# Nanobody substitutions at a phosphoglycerate mutase surface

The target is phosphoglycerate mutase from Candidatus Curtissbacteria.

Target sequence: MNEETQIFLIRHGSVDNPDDISYGRLPIPLSKKGREEVLSLAGVLKSHSIKFDHLYTSPLVRAKQTAQIIGDELGVESVEVREELNDVDIGELQGAPMQILKDADYSEEKLKEMGFEIETKGEIVRRIRRLISQVAQEHRGENVAMVSHGDVTRLGLWSQEFGEKRPPGNLRDNDYLAVAEAVVLKFDGDRYINHEFIRREKSGQVEKDHIKRTEAY

Starting nanobody, numbered sequentially like the target: QVQLQESGGGLVQAGGSLRLSCAASGQGFIILTMGWFRQAPGKEREFVALIIWSDDTTYYADSVQGRFTISRDNAETTVYLQMNSLKPEDTAVYYCAAAVRDKRNPGVRKTYWGQGTQVTVSS

Structure prediction before any mutation:
């Protein structure tokens, strides 16, 4: 018997970042544009008759607001906070200019050479992979949403295809979500099969335009 | 193993200047970066300025760009923050931070923090 399980990894909508700083785990709420982006995503989900049996969210206010909008639009009453969905702990970089990250080409290795102590990609892979595995098992045959952040959703996808193998240094590629986009992880029961992206823009967007959109907060 | 000693805080009128100093002491470490952070009452600690020890590259928060200057003294393992054109919004406890590498165990990295020094800018 085929029990199709689907886990939607969702990146929160935009926040205002006029000073171009790395917020990390600061409690920054969605912007007006961010709320509109999330409403647009919810509309796409509704147009495909998607219904979530459960909705999980990062503890950060921007993720919780994203989850609440999706829950309200799709009629989901169960919204649960999971620490495994939290953003990267960037330590001393929290509140620092994004230029530091850009100068390091988003590379963990380069940032460590500069002396920054941040949560490693391996640590993130372990926590998100553990959560995905738990949810896929507990919610067999169901649709589950998980609202999180750019790096965490990218590594969630990575972990399904490569397990705990070391991710690339720069995660910002064509598989990195823009704000208010999703990737659907598809399972036969609790066994990962493949994935599909849900974009707010037409498929076939130029690669360079997508990467630029991933740098939005 | 590493101790940071801050000095130079105090009370100053808006438009005035202060210079903060932070001396690092101890044995068996290599400085990777040093910098300044600040925390106002009821707010999260925020980044102010950072200097990369190997090449003197500097970074500043937008709120202080053009008014604050971070610099260092190689001989004394000391970082400075020259704060000009001070505003009441700059009122906070300023913390020095140093990211270091252990000389004997190069994979061991630690960040040390000073005790903080109060800067108060009256309107």
């Amino acid at each position: 018997m085929n029990e199709e399980t689907q886990i939607f990894l969702i990146r929160h909508g935009s926040v205002d970042n006029p000073d171009d700083i790395s917020y990390g785990r600061l409690p920054i709420p969605l912007s007006k544009k961010g709320r509109e982006e999330v409403l647009s995503l919810a509309g796409v989900l509704k147009s495909h008759s998607i219904k979530f049996d459960h909705l999980y969210t990062s503890p950060l206010v921007r993720a919780k607001q994203t989850a609440q909008i999706i829950g309200d639009e799709l009629g989901v009453e169960s919204v649960e906070v999971r620490e495994e969905l939290n953003d990267v702990d960037i330590g001393e970089l929290q509140g620092a200019p994004m230029q530091i990250l850009k100068d390091a080409d988003y590379s963990e290795e380069k940032l460590k050479e500069m002396g920054f102590e941040i949560e490693t990609k391996g640590e993130i892979v372990r926590r998100i992979r553990r959560l995905i595995s738990q949810v896929a098992q507990e919610h067999r045959g169901e649709n589950v949403a998980m609202v999180s952040h750019g790096d965490v959703t990218r590594l969630g996808l990575w972990s399904q295809e490569f397990g705990e193998k070391r991710p690339p240094g720069n995660l910002r590629d064509n598989d990195y979500l823009a704000v208010a986009e999703a990737v659907v992880l598809k399972f036969d029961g609790d066994r990962y099969i493949n994935h599909e992206f849900i974009r707010r823009e037409k498929s076939g967007q130029v690669e360079k335009d997508h990467i630029k959109r991933t740098e939005a907060y | 193993q590493v101790q940071l000693q801050e000095s130079g805080g105090g009370l100053v009128q808006a438009g005035g200047s202060l210079r903060l100093s932070c001396a690092a002491s101890g044995q068996g470490f290599i400085i990777l970066t040093m910098g300044w952070f600040r925390q106002a009452p009821g707010k999260e600690r925020e980044f102010v300025a950072l200097i990369i020890w190997s090449d003197d590259t500097t970074y500043y928060a937008d709120s202080v760009q053009g008014r604050f200057t971070i610099s260092r003294d190689n001989a004394e393992t000391t970082v400075y923050l020259q704060m000009n054109s001070l505003k009441p919004e700059d009122t906070a406890v300023y913390y020095c931070a140093a990211a270091v590498r252990d000389k004997r165990n190069p994979g061991v990295r630690k960040t040390y923090w000073g005790q903080g020094t109060q800067v108060t800018v009256s309107s």

All structures and binding changes described here come from computational prediction, with no laboratory measurement.

## CDR1 and CDR2

What does L32→I/L50→F do to the starting nanobody, which serves as the first baseline? Predicted affinity decreases sharply. The binder's L32, in CDR1, rests against the target's G115, and its L50, in CDR2, lies against the neighboring target residue F116. The mutant has no reliable placement, so its contacts cannot be read. Both substitutions stay hydrophobic, which suggests a problem of shape, but neither can be blamed individually.

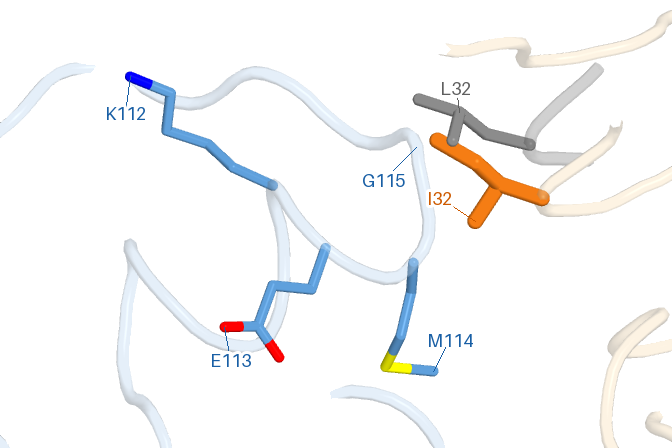
L32→I beside target residues K112 to G115, with the old side chain gray, the new one orange and the target's residues blue. Throughout, dashed lines are the polar contacts of just the one model drawn; the text goes by what most predictions agree on, which may be fewer bonds.

How does L50→Y/I52→L, both in CDR2, compare with the baseline? It is predicted to weaken binding greatly. The binder's L50 and I52 meet the target's F116 and M114, pairing nonpolar side chains on both sides, and the mutant's position is uncertain. An aromatic ring at 50 is common to both mutants so far and may be too bulky, although it never appears without a second substitution.

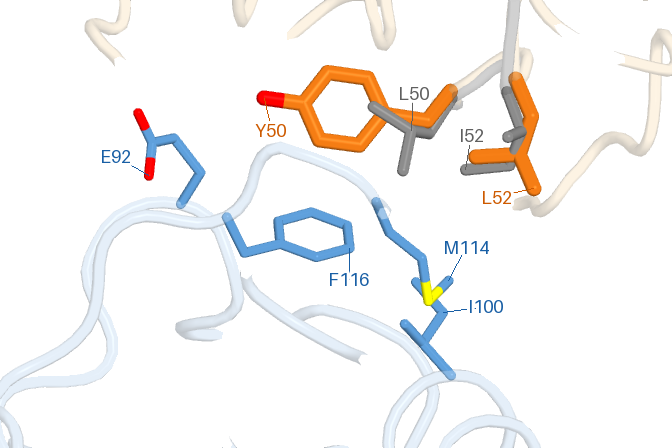
L50→Y/I52→L overlaid on the baseline pose, with target residues E92, I100, M114 and F116.

What happens with L32→Y alone? The result is a large predicted loss, with no dependable model of the complex. Glycine has no side chain, so at the target's G115 the binder's leucine sits against the main chain itself. A long, rigid tyrosine may be unable to make the same close approach.

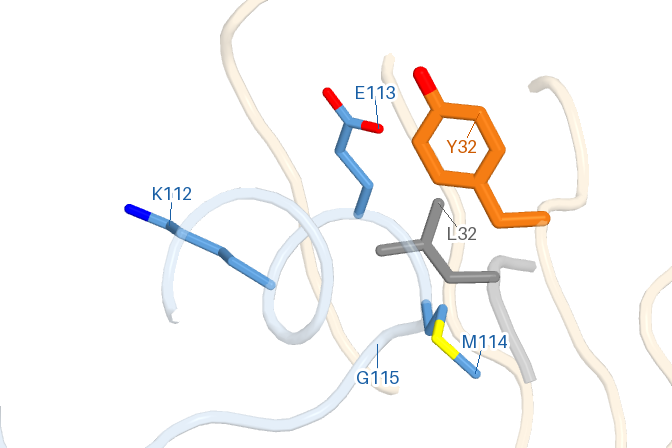
L32→Y near target residues K112, E113, M114 and G115.

## Around the target's G115

What is the effect of A99→I in CDR3? Predicted affinity is essentially unchanged, and the baseline keeps alanine. The binder's A99 touches only the target's G115, while isoleucine also reaches the target's E92 and F116. There appears to be room for a branched side chain, but the added contact brings no evident benefit.

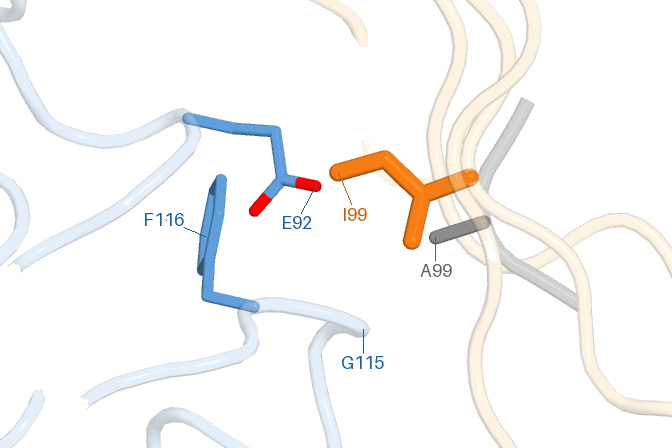
A99→I with target residues E92, G115 and F116.

How does CDR1 respond to L32→R? This substitution is predicted to destabilize the complex severely, and no clear binding arrangement emerges. Arginine might seem suited to the vicinity of the target's E113, but the leucine it replaces makes its contact with G115. Together with the tyrosine result, this suggests that the spot prefers a compact nonpolar side chain to a longer one with a polar tip.

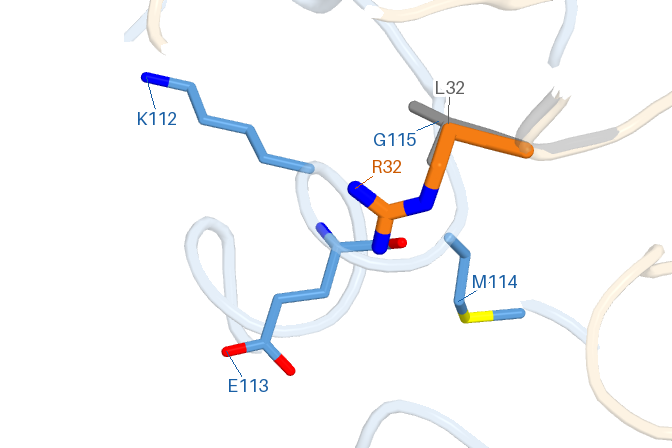
L32→R overlaid on the baseline pose, with target residues K112 to G115.

What follows from R109→W in CDR3? Predicted affinity decreases steeply. The binder's R109 lies along the target's helical residues K112 and E113 and hydrogen bonds to the backbone of K112. The tryptophan mutant cannot be placed with any certainty. Its broad, stiff ring is probably a poor substitute for a flexible chain that can steer a hydrogen bond donor toward the backbone.

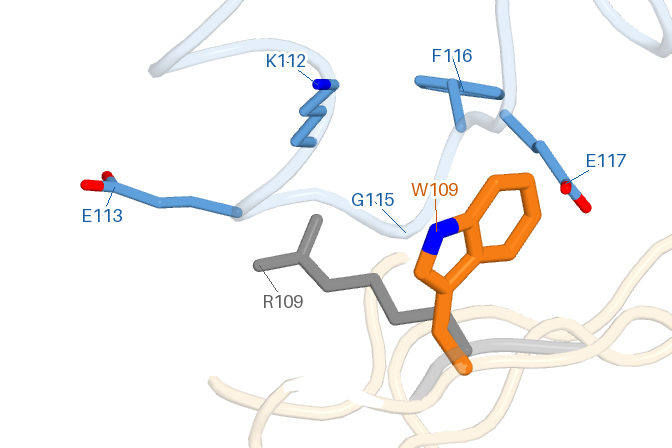
R109→W overlaid on the baseline pose, with target residues K112, E113, G115, F116 and E117.

## The two helical patches

What does Y59→K do in CDR2? It is predicted to weaken binding substantially, leaving the nanobody without a well-defined position. The binder's Y59 lies across the target's helical residues Q99, I100 and D103, and hydrogen bonds to D103. Lysine could in principle pair with that aspartate, but its thin chain probably cannot replace the ring's broad contact.

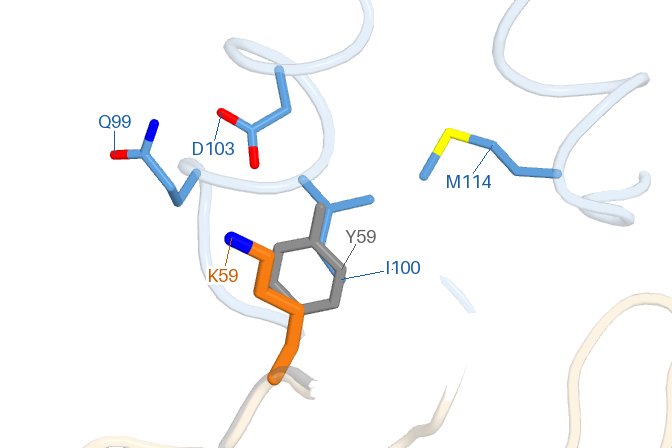
Y59→K overlaid on the baseline pose, with target residues Q99, I100, D103 and M114.

And with the opposite charge, Y59→E? This gives a large predicted loss, again without a trustworthy pose. Glutamate removes both the ring and the hydroxyl donor, and would bring a negative charge near the target's D103. Repulsion may contribute, but since lysine also fares badly, the missing tyrosine is the simpler explanation.

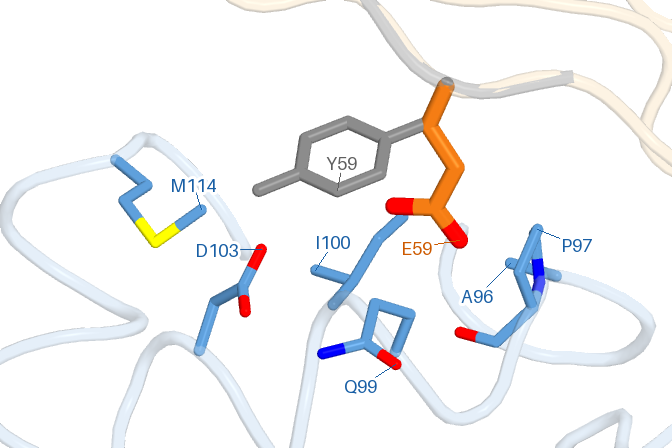
Y59→E overlaid on the baseline pose, with target residues A96, P97, Q99, I100, D103 and M114.

Back in CDR3, what comes of R109→Q? Predicted affinity increases, and this mutant becomes the baseline. Glutamine keeps the hydrogen bond to the backbone of the target's K112 and still lies against that residue, while the contact with E113 disappears. The position evidently does not need a positive charge. A neutral donor may sit more comfortably beside the target's lysine, though the contacts alone do not establish that.

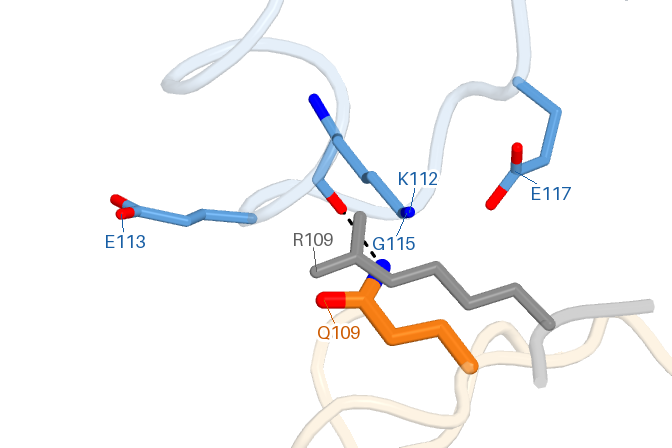
R109→Q with target residues K112, E113, G115 and E117.

On this baseline, what does A99→Y do in CDR3? It is predicted to destabilize the complex markedly. The binder's small alanine sits against the target's G115, and with tyrosine there the modelled docking is unreliable. Isoleucine was tolerated on the earlier baseline, so the space seems to allow moderate growth but not a ring of this size.

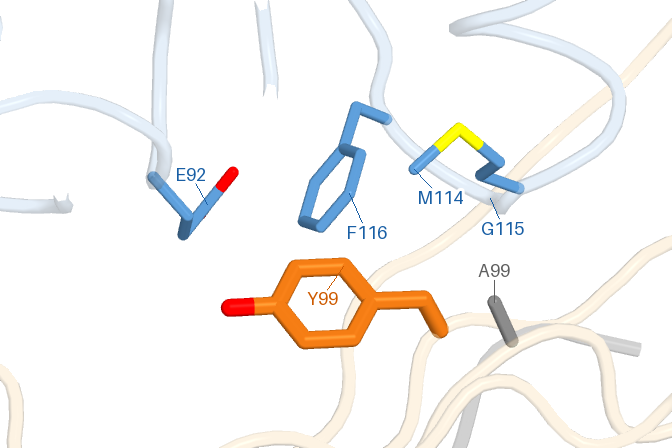
A99→Y with target residues E92, M114, G115 and F116.

How does Y59→I fare in CDR2? Predicted affinity decreases heavily, and the mutant's contacts cannot be assigned. In this baseline, the binder's Y59 touches the target's M114 as well as Q99, I100 and D103, bridging both helical patches. Isoleucine is hydrophobic, but it is shorter and cannot hydrogen bond to D103 through its side chain. Nonpolar character alone appears insufficient.

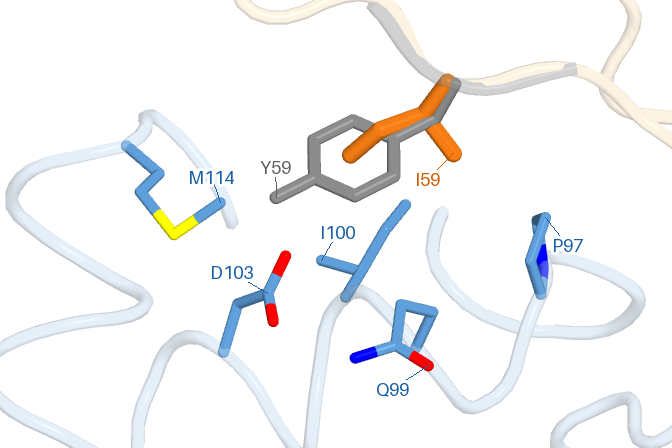
Y59→I overlaid on the baseline pose, with target residues P97, Q99, I100, D103 and M114.

## The helices and their neighboring loops

What is the effect of T33→N in CDR1? It is predicted to strengthen binding, and N33 joins Q109 in the baseline. The binder's T33 both touches the target's M114 and hydrogen bonds to its backbone, whereas asparagine keeps only the hydrogen bond.

Other contacts shift too. The binder's I52 now reaches the target's F116, and the binder's T111 meets and hydrogen bonds to the target's E92, which loses a salt bridge to the binder's R45. The benefit may come from this wider resettling, since the local contacts do not explain it.

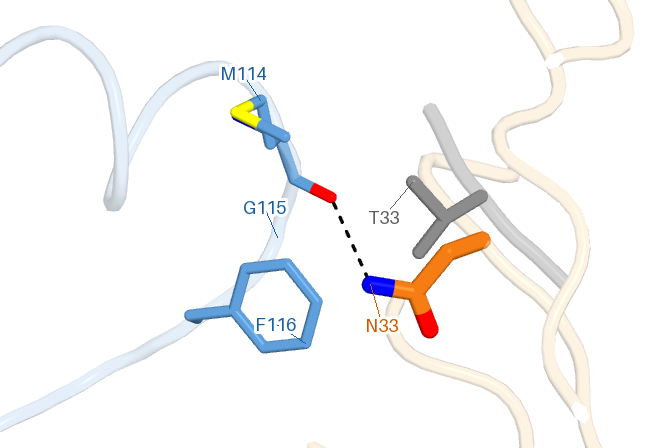
T33→N with target residues M114, G115 and F116.

What happens when CDR2 receives Y59→R? The outcome is a large predicted loss, with no settled pose. Arginine offers a flat end group and donors that could complement the target's D103, yet it fares poorly, like lysine, glutamate and isoleucine. The likely requirement is tyrosine's combination of a ring against the target's Q99 and I100 and a hydroxyl directed at D103.

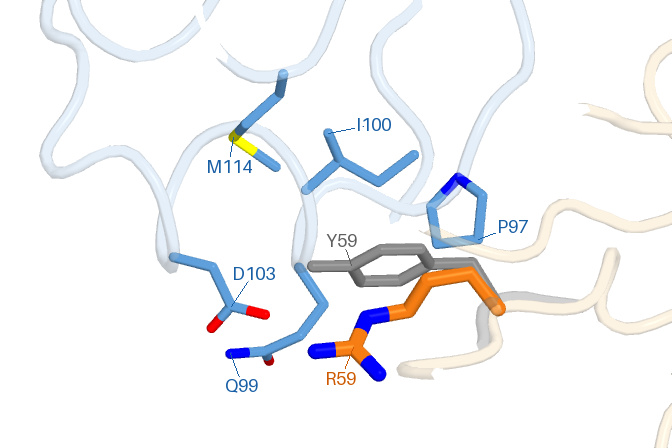
Y59→R overlaid on the baseline pose, with target residues P97, Q99, I100, D103 and M114.

What does Q109→D do in CDR3? It is predicted to weaken binding drastically, and the mutant's placement is unresolved. Here the binder's Q109 hydrogen bonds to the backbone of the target's K112 and touches both K112 and E117. Aspartate is shorter, has no side-chain donor and could be repelled by the target's E117. Across arginine, tryptophan, glutamine and aspartate, a flexible donor with enough reach seems preferred.

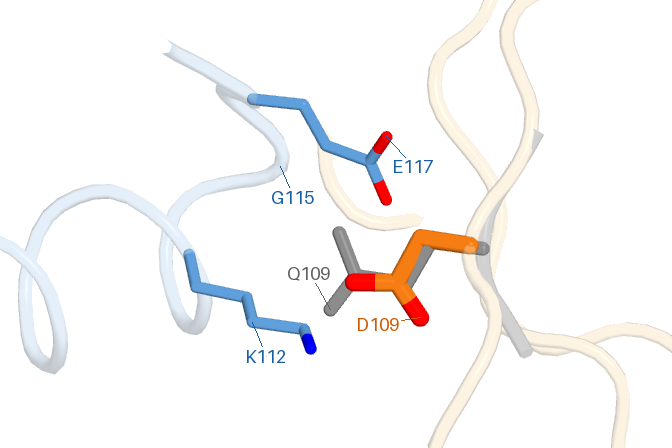
Q109→D overlaid on the baseline pose, with target residues K112, G115 and E117.

How does A99→T/T111→R, both in CDR3, compare with the baseline? The pair is predicted to stabilize the complex, and both substitutions are kept. The binder's T99 rests against the target's G115 as alanine did, consistent with room for modest branching. At binder position 111, arginine stays against the target's E92 and replaces threonine's hydrogen bond with a salt bridge.

Meanwhile, the binder's Y59 regains contact with the target's M114. The binder's F37 and I52 lose touch with the target's E92 and F116, respectively, and its Q109 no longer hydrogen bonds to the target's K112 backbone. The salt bridge is a plausible source of the predicted gain, but neither substitution is tested alone.

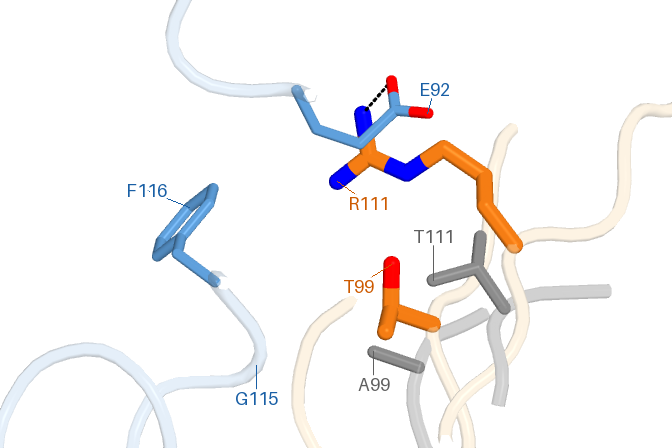
A99→T/T111→R with target residues E92, G115 and F116.

## What the target asks of a binder

The best design overall carries T33→N/A99→T/R109→Q/T111→R. Its interface is modelled with confidence, and its predicted affinity is far above that of the starting nanobody.

Final sequence: QVQLQESGGGLVQAGGSLRLSCAASGQGFIILNMGWFRQAPGKEREFVALIIWSDDTTYYADSVQGRFTISRDNAETTVYLQMNSLKPEDTAVYYCAATVRDKRNPGVQKRYWGQGTQVTVSS

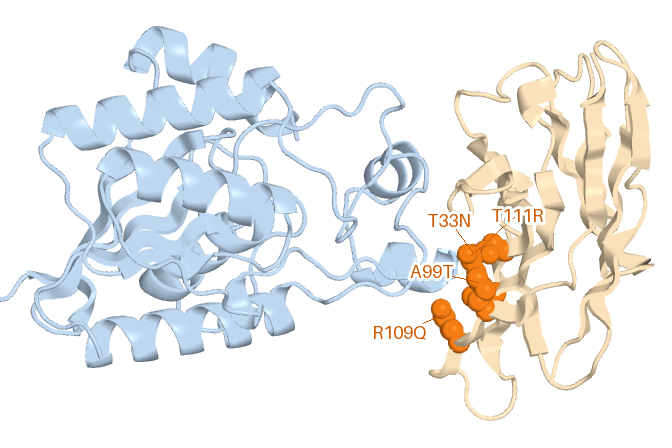
The whole final complex, with the target pale blue, the binder pale orange and the side chains that differ from the start as orange spheres.

The predictions favor a close fit around the target's M114, G115 and F116. On the binder, this means leucine at 32, asparagine at 33 to bond with the M114 backbone, and a small or moderately branched residue at 99. The binder's L50 and I52 supply nonpolar contact and are best retained, although they are only changed in pairs of substitutions.

On the target's helices, the predictions favor tyrosine at binder position 59, covering Q99 and I100 and bonding to D103, and glutamine at binder position 109, beside K112. Arginine at binder position 111, introduced together with T99, complements the target's E92. Two framework contacts remain untested: the binder's F47 against the target's A96 and P97, and the binder's D62 close to the like-charged target residue D19.

The predictions argue against tyrosine or arginine at binder position 32, tyrosine at 99, tryptophan or aspartate at 109, and charged or aliphatic replacements for Y59. Aromatic rings at 50 are also suspect, on less direct evidence.